Target, a DUF4806 domain-containing protein from Drosophila: MVALRSEIGSIKAKVCGEIRKPKVVLPCPPLTTIEELDHFEHSLQEESFFKNVIAELMMSGEKAFDKWIRSSWRSIVSDEVARQCSWRGTEEKKCIRGLRVTLAIRTGFKERFSLEDADFDRITQKFFQYAQDRV

Starting antibody Fv (each chain numbered sequentially, with H: for heavy, L: for light and no prefix for target residues): VH: QVQLVQSGAEVKKPGSSVKVSCKASGYTFSNYYIHWVRQAPGQGLEWMGEIFPKHGETDYNQRFKGRVTITADESTSTAYMELSSLRSEDTAVYYCARALGKNSDIAAIWGQGTLVTVSS VL: DIVMTQTPLSLSVTPGQPASISCRSSQSVSFDPGINLLHWYLQKPGQSPQLLIYEASKRFSGVPDRFSGSGSGTDFTLKISRVEAEDVGVYYCMQTLFLPLTFGQGTKLEIK

The predicted pose of the binder on its target:
Amino acid sequence: MVALRSEIGSIKAKVCGEIRKPKVVLPCPPLTTIEELDHFEHSLQEESFFKNVIAELMMSGEKAFDKWIRSSWRSIVSDEVARQCSWRGTEEKKCIRGLRVTLAIRTGFKERFSLEDADFDRITQKFFQYAQDRV
Amino acid sequence: QVQLVQSGAEVKKPGSSVKVSCKASGYTFSNYYIHWVRQAPGQGLEWMGEIFPKHGETDYNQRFKGRVTITADESTSTAYMELSSLRSEDTAVYYCARALGKNSDIAAIWGQGTLVTVSS
Amino acid sequence: DIVMTQTPLSLSVTPGQPASISCRSSQSVSFDPGINLLHWYLQKPGQSPQLLIYEASKRFSGVPDRFSGSGSGTDFTLKISRVEAEDVGVYYCMQTLFLPLTFGQGTKLEIK
């Protein structure tokens, strides 16, 4: 899969993206800092990039919707970034709820599974809620 | 100490509405989920929905879609559950419950329950 | 909706003897390795439910250590090492991974 399934090493995520074909709008490796997340978020203002991110997420073969949501987030953010975020935000944690990346993943989810926003939001909340426990 | 005190028992006619209150004390009301759970006589527990008071966000059990409204008033630290178009099968004890912690939606602290009886 | 099936639905236990209650979910309620969103409640006669065990195995504050929980995925167990008279009531499991949140049908524990 995407960045996390890279074969060789490091010449940047290019190797991961080139295994199958260019699908390289998703970060490889997943984002490692809040600054990188903010940059990625800014890139998502551009509509073609936004749609390409959705298209790449939808290439996943995962059939269980909860696992699809978690793997989609893992393909974009590292656990280090995730533990600095929460669904609603705090004084110390970045709010995920209103981000374009969240909208992109939700859009792919609804297209793939035909389920409700609440189903996506629930699993996303859990993903960030338990990020510290994944270290 | 954390406490949830609910409004008193009510007797209602079919087709009417009921609004049960849940007054919270002993903690920062806006930072914790409040759940509503009901229990018909002799039956098990049924989750109705939840609210995060700070943002007013709700999730409902779709079984009650269109009939249940959950609200919260931060100024009075009180949550409300309103159930409309009452039927006899809505006769139950209605509980509110606060989440275990600020990052949790696990019901942990329960109110005393409010009996709502729906009869003709 | 995720169906939570408890067995047995009723049991009578001699004081001082162990008790075991099973809960099976229709889908896995494990979120990540070691994170199981399955919780246990006791409702004593005439009382509100009270949390006993959360996240499969963590005891809530004030719960005696004779209560323990275990399991993962779809299969969970609540154990009481030595049943006491105060343990009488109905035990419920509940999952919080998927909406709507759902409870098991309950297990009534009585003293024999």

All structures and outcomes here are computational predictions, and none has been tested by experiment.

## Variant 1

H:D105A with L:L99E is predicted to be very harmful. In the starting design, H:D105 forms salt bridges with R122 and K126, while L:L99 rests against R122. The variant cannot be placed reliably on the target. Removing the aspartate's charge is a plausible cause, though the lost leucine may also matter.

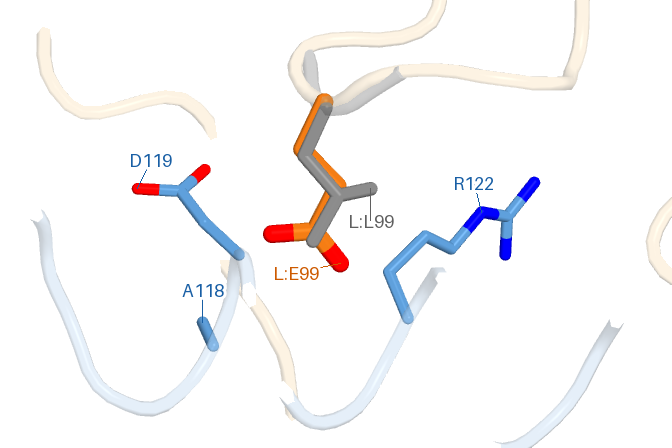
L:L99E near A118, D119 and R122, overlaid on the earlier pose, with the old side chain gray, the new one orange and target residues blue. The close-ups each come from a single predicted structure, whose polar contacts are dashed; the description keeps to bonds found in a majority of the models.

## Variant 2

Together, H:H55E and H:N103D are predicted to be very helpful. The histidine only lay against R88, whereas glutamate keeps that contact and adds salt bridges to R88 and R97. H:D103 retains the backbone hydrogen bond to Q129 and now packs against it too. Matching two arginines with a negative charge probably helps, although neither substitution is tested alone. Both carry forward in the best design so far.

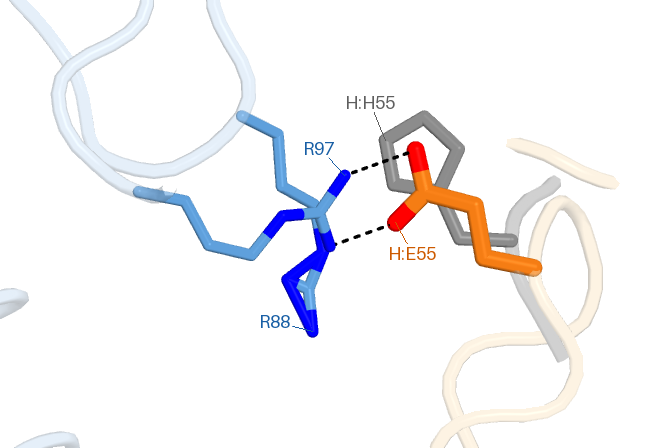
H:H55E beside R88 and R97.

## Variant 3

The prediction for H:D103Y plus L:F98Q is very harmful. Previously, H:D103 contacted Q129, and the L:F98 ring sat against F65 and D66. No trustworthy pose emerges, so crowding by tyrosine and lost aromatic packing remain only possible explanations.

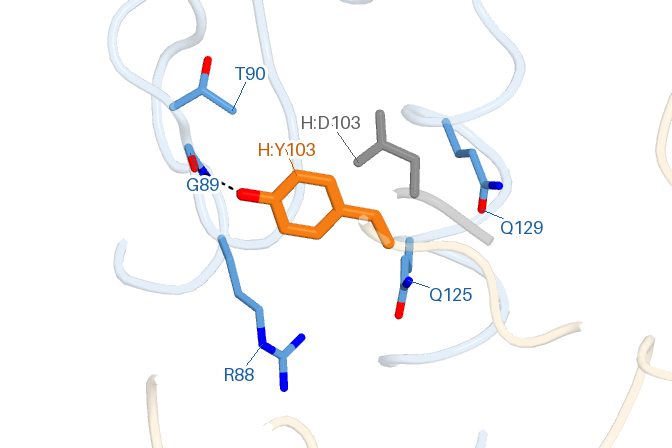
H:D103Y among R88, G89, T90, Q125 and Q129.

## Variant 4

H:E57P with L:L101G is predicted to be harmless, but brings no gain and is not kept. Proline gives up salt bridges to R88 and R97, glycine loses a glancing contact with R122, and H:Y33 gains packing against R88. Perhaps the charge is dispensable because H:E55 already pairs with both arginines.

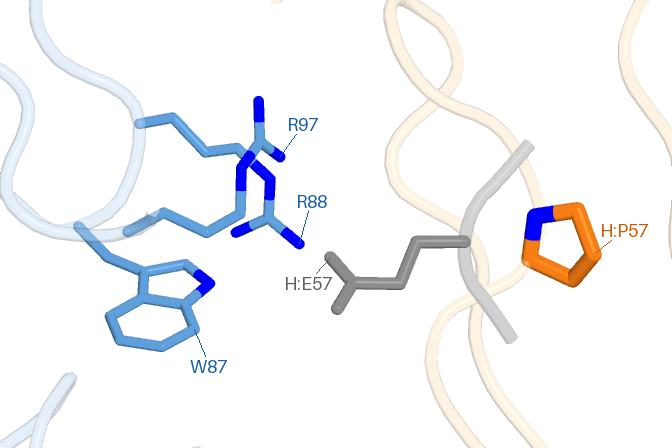
H:E57P near W87, R88 and R97.

## Variant 5

Combining H:E50Y and L:S30E is predicted to be helpful. Tyrosine replaces a salt bridge to R122 with a hydrogen bond, while L:30 has no stable target contact before or after. Elsewhere, H:D103 loses its backbone bond to Q129, and L:L97 its packing on I123. These contacts do not explain the gain. This becomes the best design so far, carrying both substitutions.

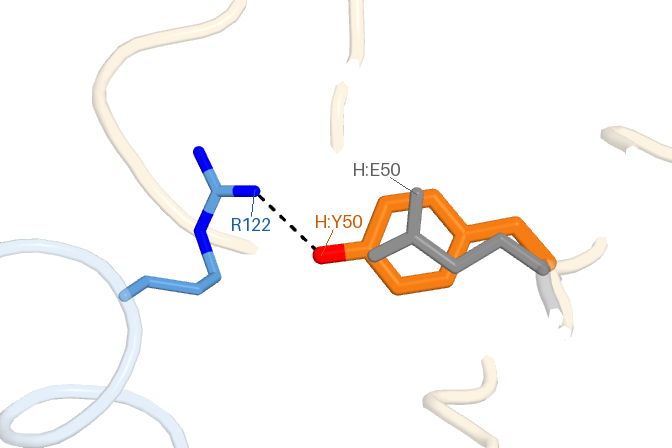
H:E50Y beside R122.

## Variant 6

H:Y33L and the reversion H:D103N are predicted to be very harmful as a pair. Leucine can lie against R88 but has no hydroxyl to preserve the tyrosine's hydrogen bonds to R88 and Q125. H:N103 bonds to S86 and, through its backbone, to Q129 instead of Q125. The links from H:Y50 to R122 and from H:E55 to R88 also disappear, suggesting a wider disturbance of the polar network.

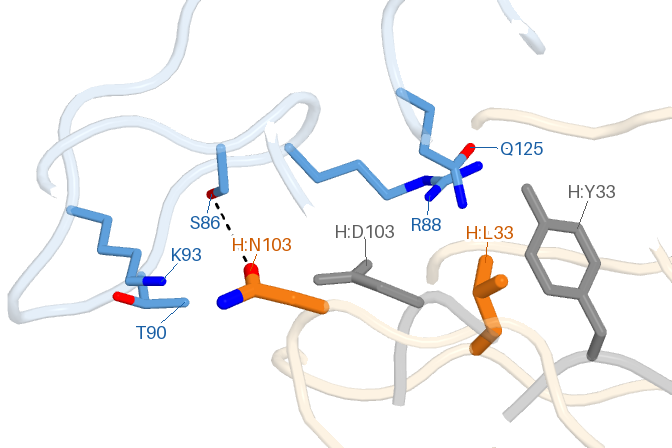
H:D103N and H:Y33L with S86, R88, T90, K93 and Q125.

## Variant 7

Pairing the reversion H:Y50E with L:D32T is predicted to be strongly harmful. H:E50 regains its salt bridge to R122. However, L:D32 had paired with both R70 and R134, and neutral threonine only grazes R134. Leaving those arginines without that acidic partner is a likely cost, though the reversion may contribute.

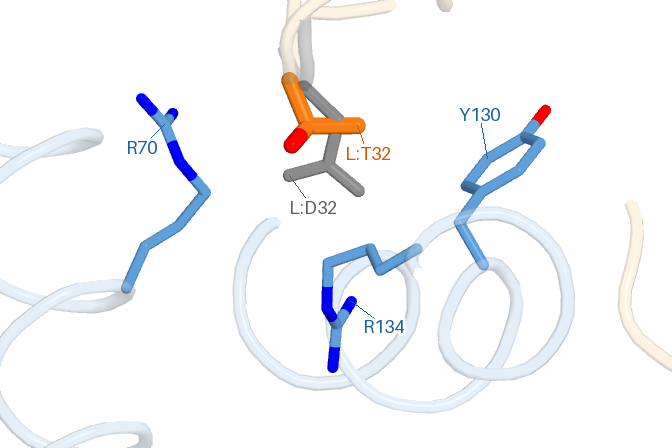
L:D32T near R70, Y130 and R134.

## Variant 8

For L:T96Y with L:L97K, the predicted effect is very harmful. Both positions keep their backbone hydrogen bonds to R122, but L:96 loses the one to K126. Lysine adds packing and a salt bridge with D66, which shows that a new ion pair need not mean a better design. The bulky tyrosine may shift the loop, or the positive lysine may suit these largely basic surroundings poorly.

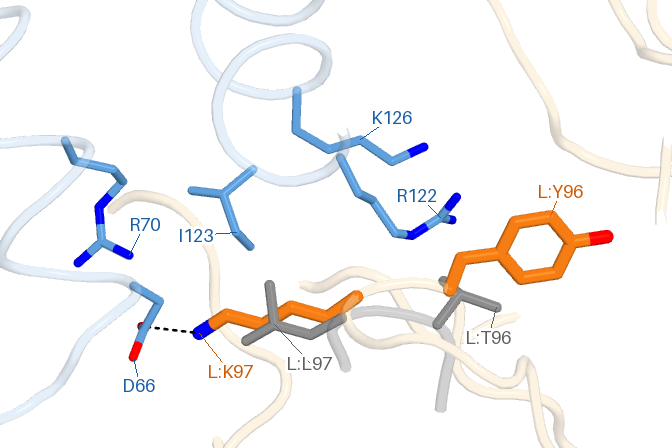
L:L97K and L:T96Y with D66, R70, R122, I123 and K126.

## Variant 9

H:D103N returns alongside L:F98W, and the combination is predicted to be very harmful. Asparagine exchanges the backbone bond to Q125 for a scattering of faint contacts. Tryptophan stays against F65 but meets I123 instead of D66. The salt bridge from H:E55 to R88 is also lost, although L:D32 gains one to R74. Either the missing charge or the larger ring could be responsible.

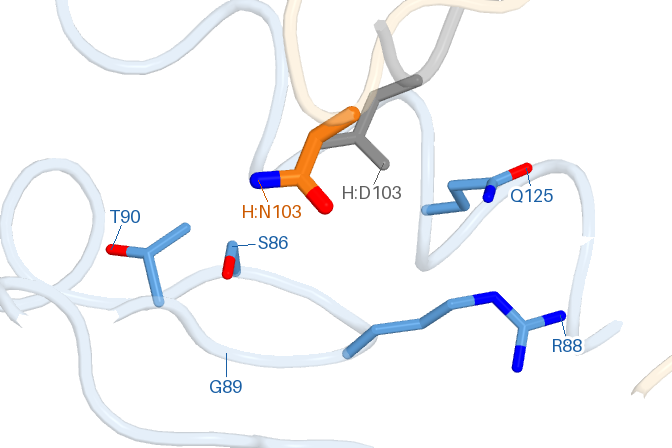
H:D103N among S86, R88, G89, T90 and Q125.

## Variant 10

With H:S104G as its partner, H:Y33L is predicted to be very harmful. Glycine brushes Q129 much as serine did, while leucine again trades the hydrogen bonds to R88 and Q125 for packing on R88. New contacts appear elsewhere, but H:Y50 lets go of R122 and H:E55 of R88, as in variant 6. The repeated pattern points toward the missing tyrosine, without excluding a cost from glycine's flexibility.

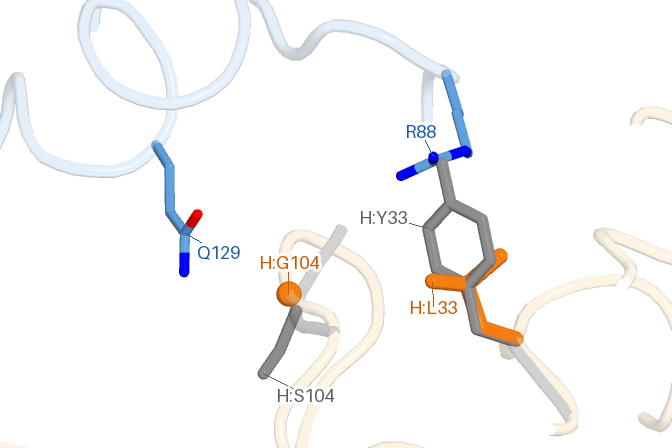
H:Y33L and H:S104G near R88 and Q129, with the old binder overlaid on the new pose.

## Variant 11

Introducing H:E57Q and L:F31D is predicted to be severely harmful. L:F31 had nestled among R70, K126, F127 and Y130, with a backbone bond to R70, and H:E57 had paired with R88. The variant has no reliable pose. Since variant 4 tolerated losing the H:E57 charge, suspicion falls on the small, charged aspartate, a poor replacement for a broad nonpolar ring.

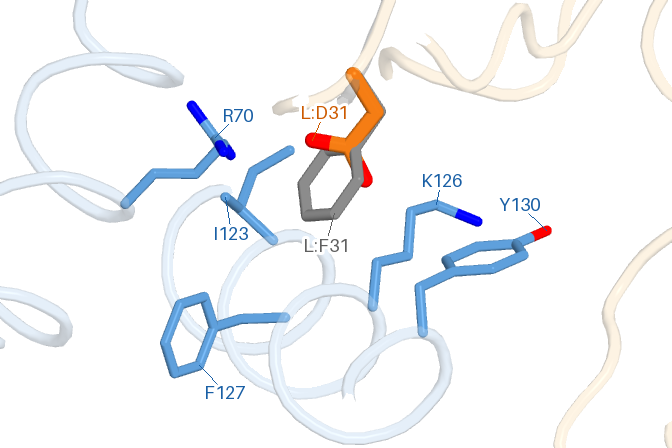
L:F31D overlaid on the earlier pose, with R70, I123, K126, F127 and Y130.

## Variant 12

L:T96W plus L:F98N is predicted to be very harmful. Tryptophan keeps the backbone bond to K126 but loses the one to R122, and asparagine makes no lasting contact where phenylalanine met F65 and D66. R122 also loses its bonds to H:Y50 and H:D105. New heavy-chain salt bridges to E91 and K93 apparently cannot compensate.

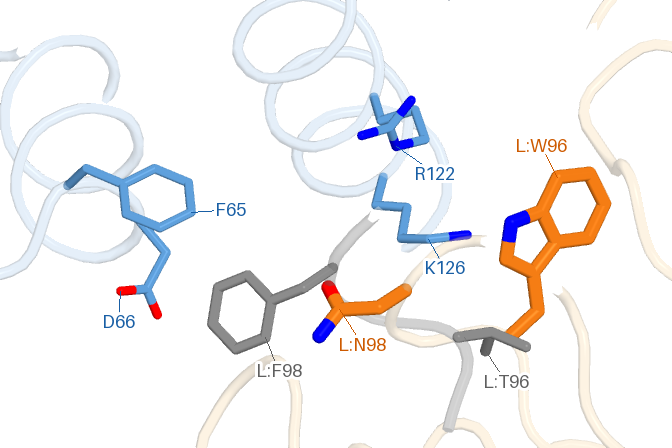
L:T96W and L:F98N with F65, D66, R122 and K126.

## Variant 13

H:E55Q and L:I35M have a strongly harmful predicted effect. Glutamine is about the size of glutamate but uncharged, so it lies against R88 without the salt bridges to R88 and R97. Methionine preserves the packing on Y130 and also reaches D133. The lost charge seems the likelier cause, consistent with variant 2.

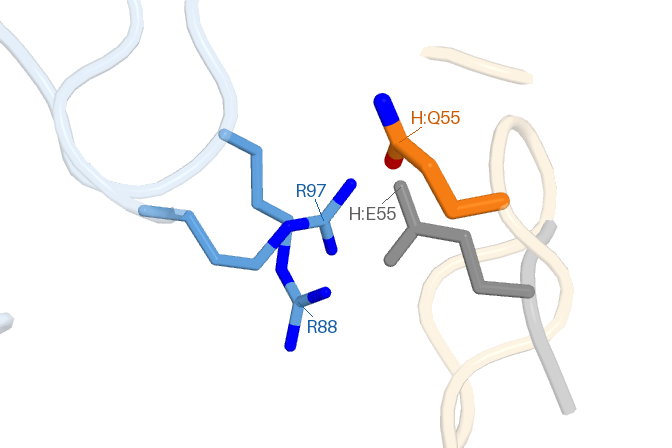
H:E55Q beside R88 and R97.

## Variant 14

Making H:F52D and H:E57Q together is predicted to be harmful. Aspartate keeps the phenylalanine's contact with R88 and adds salt bridges to R88 and R97, while glutamine swaps its predecessor's R88 salt bridge for hydrogen bonds to W87 and R97. Meanwhile, H:Y33 loses its hydrogen bonds and H:E55 its bridge to R88. The new acid may compete with existing partners for that arginine.

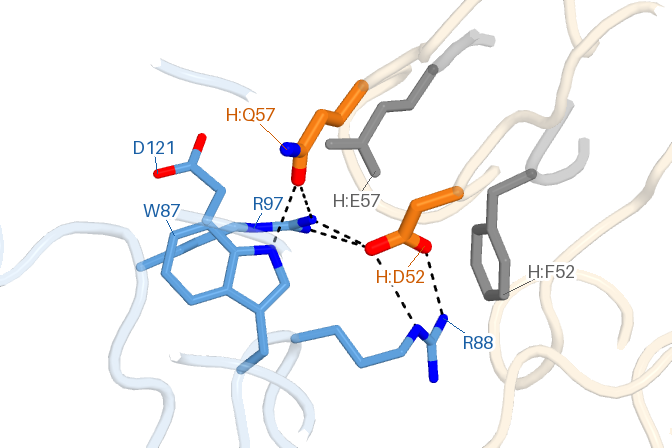
H:E57Q and H:F52D with W87, R88, R97 and D121.

## Variant 15

The pair H:F52V and H:S104H is predicted to be harmful. Valine still touches R88, and histidine turns a marginal contact with Q129 into a hydrogen bond, yet H:E55 loses its R88 salt bridge. That loss accompanies both replacements of H:F52, so the flat ring may help hold the arginine in place.

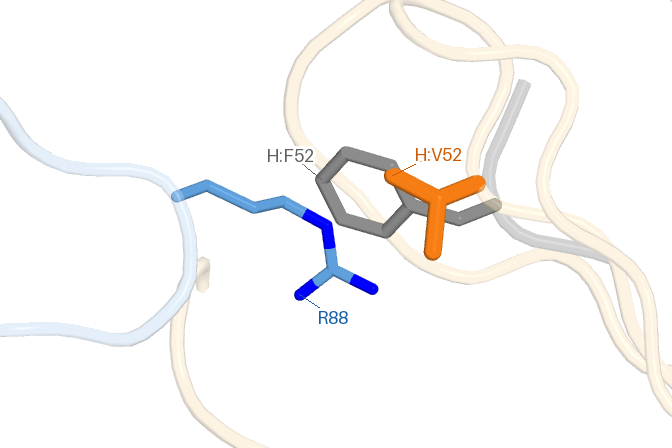
H:F52V beside R88.

## Variant 16

When H:E55W accompanies L:F98Y, the result is predicted to be very harmful. Tryptophan lies against R88 and R97 but cannot form the glutamate's salt bridges. Tyrosine preserves the packing on F65 and D66 and adds a hydrogen bond to D66. As in variant 13, the simplest reading is that contact at H:55 cannot stand in for charge.

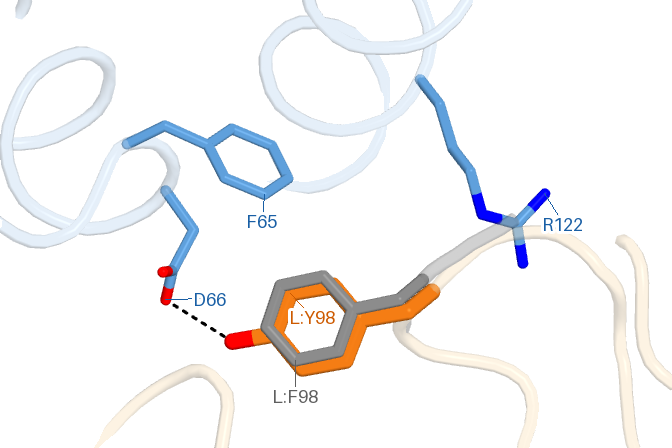
L:F98Y near F65, D66 and R122.

## Variant 17

H:S104Q with H:D105W is predicted to be very harmful. Glutamine, like serine, only skims Q129. Tryptophan leans on R122 but forfeits the salt bridges to R122 and K126. With variant 1, this suggests that neither a small nor a large neutral residue can replace the aspartate.

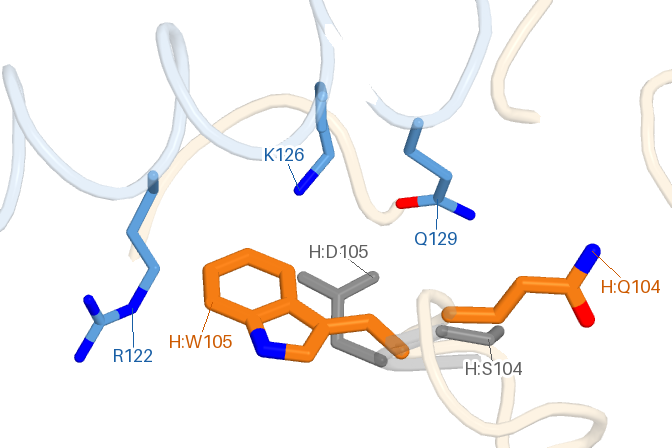
H:D105W and H:S104Q with R122, K126 and Q129.

## What the predictions favor

The best design overall is variant 5, which carries H:E50Y, H:H55E, H:N103D and L:S30E. It is predicted to be far better than the start, with a confidently modelled interface.

Its sequence: VH: QVQLVQSGAEVKKPGSSVKVSCKASGYTFSNYYIHWVRQAPGQGLEWMGYIFPKEGETDYNQRFKGRVTITADESTSTAYMELSSLRSEDTAVYYCARALGKDSDIAAIWGQGTLVTVSS VL: DIVMTQTPLSLSVTPGQPASISCRSSQSVEFDPGINLLHWYLQKPGQSPQLLIYEASKRFSGVPDRFSGSGSGTDFTLKISRVEAEDVGVYYCMQTLFLPLTFGQGTKLEIK

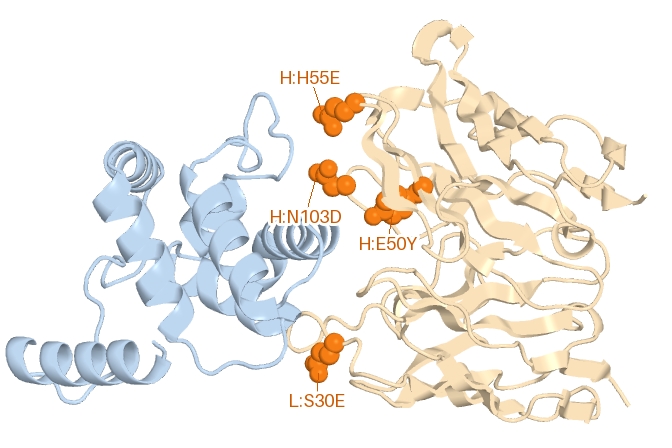
The whole final complex, with the target pale blue, the binder pale orange and side chains that differ from the start as orange spheres.

Because substitutions come in pairs, preferences at single positions are inferences. Above all, the predictions favor acids facing the target's basic residues: H:E55 at R88 and R97, H:D105 at R122 and K126, and L:D32 at R70 and R134. Aspartate also appears preferred at H:103, for less obvious reasons, whereas the acid at H:57 can be spared in at least one setting. H:Y50 and L:E30 are favored as a pair.

Aromatic side chains supply much of the remaining fit. The predictions favor a hydrogen-bonding tyrosine at H:33 for R88 and Q125, and phenylalanines at H:52 against R88, at L:31 among R70, K126, F127 and Y130, and at L:98 against F65 and D66. They argue against neutralizing the main acids, shrinking these rings, putting a bulky residue at L:96, or gaining a new contact at the expense of the network around R88 and R122.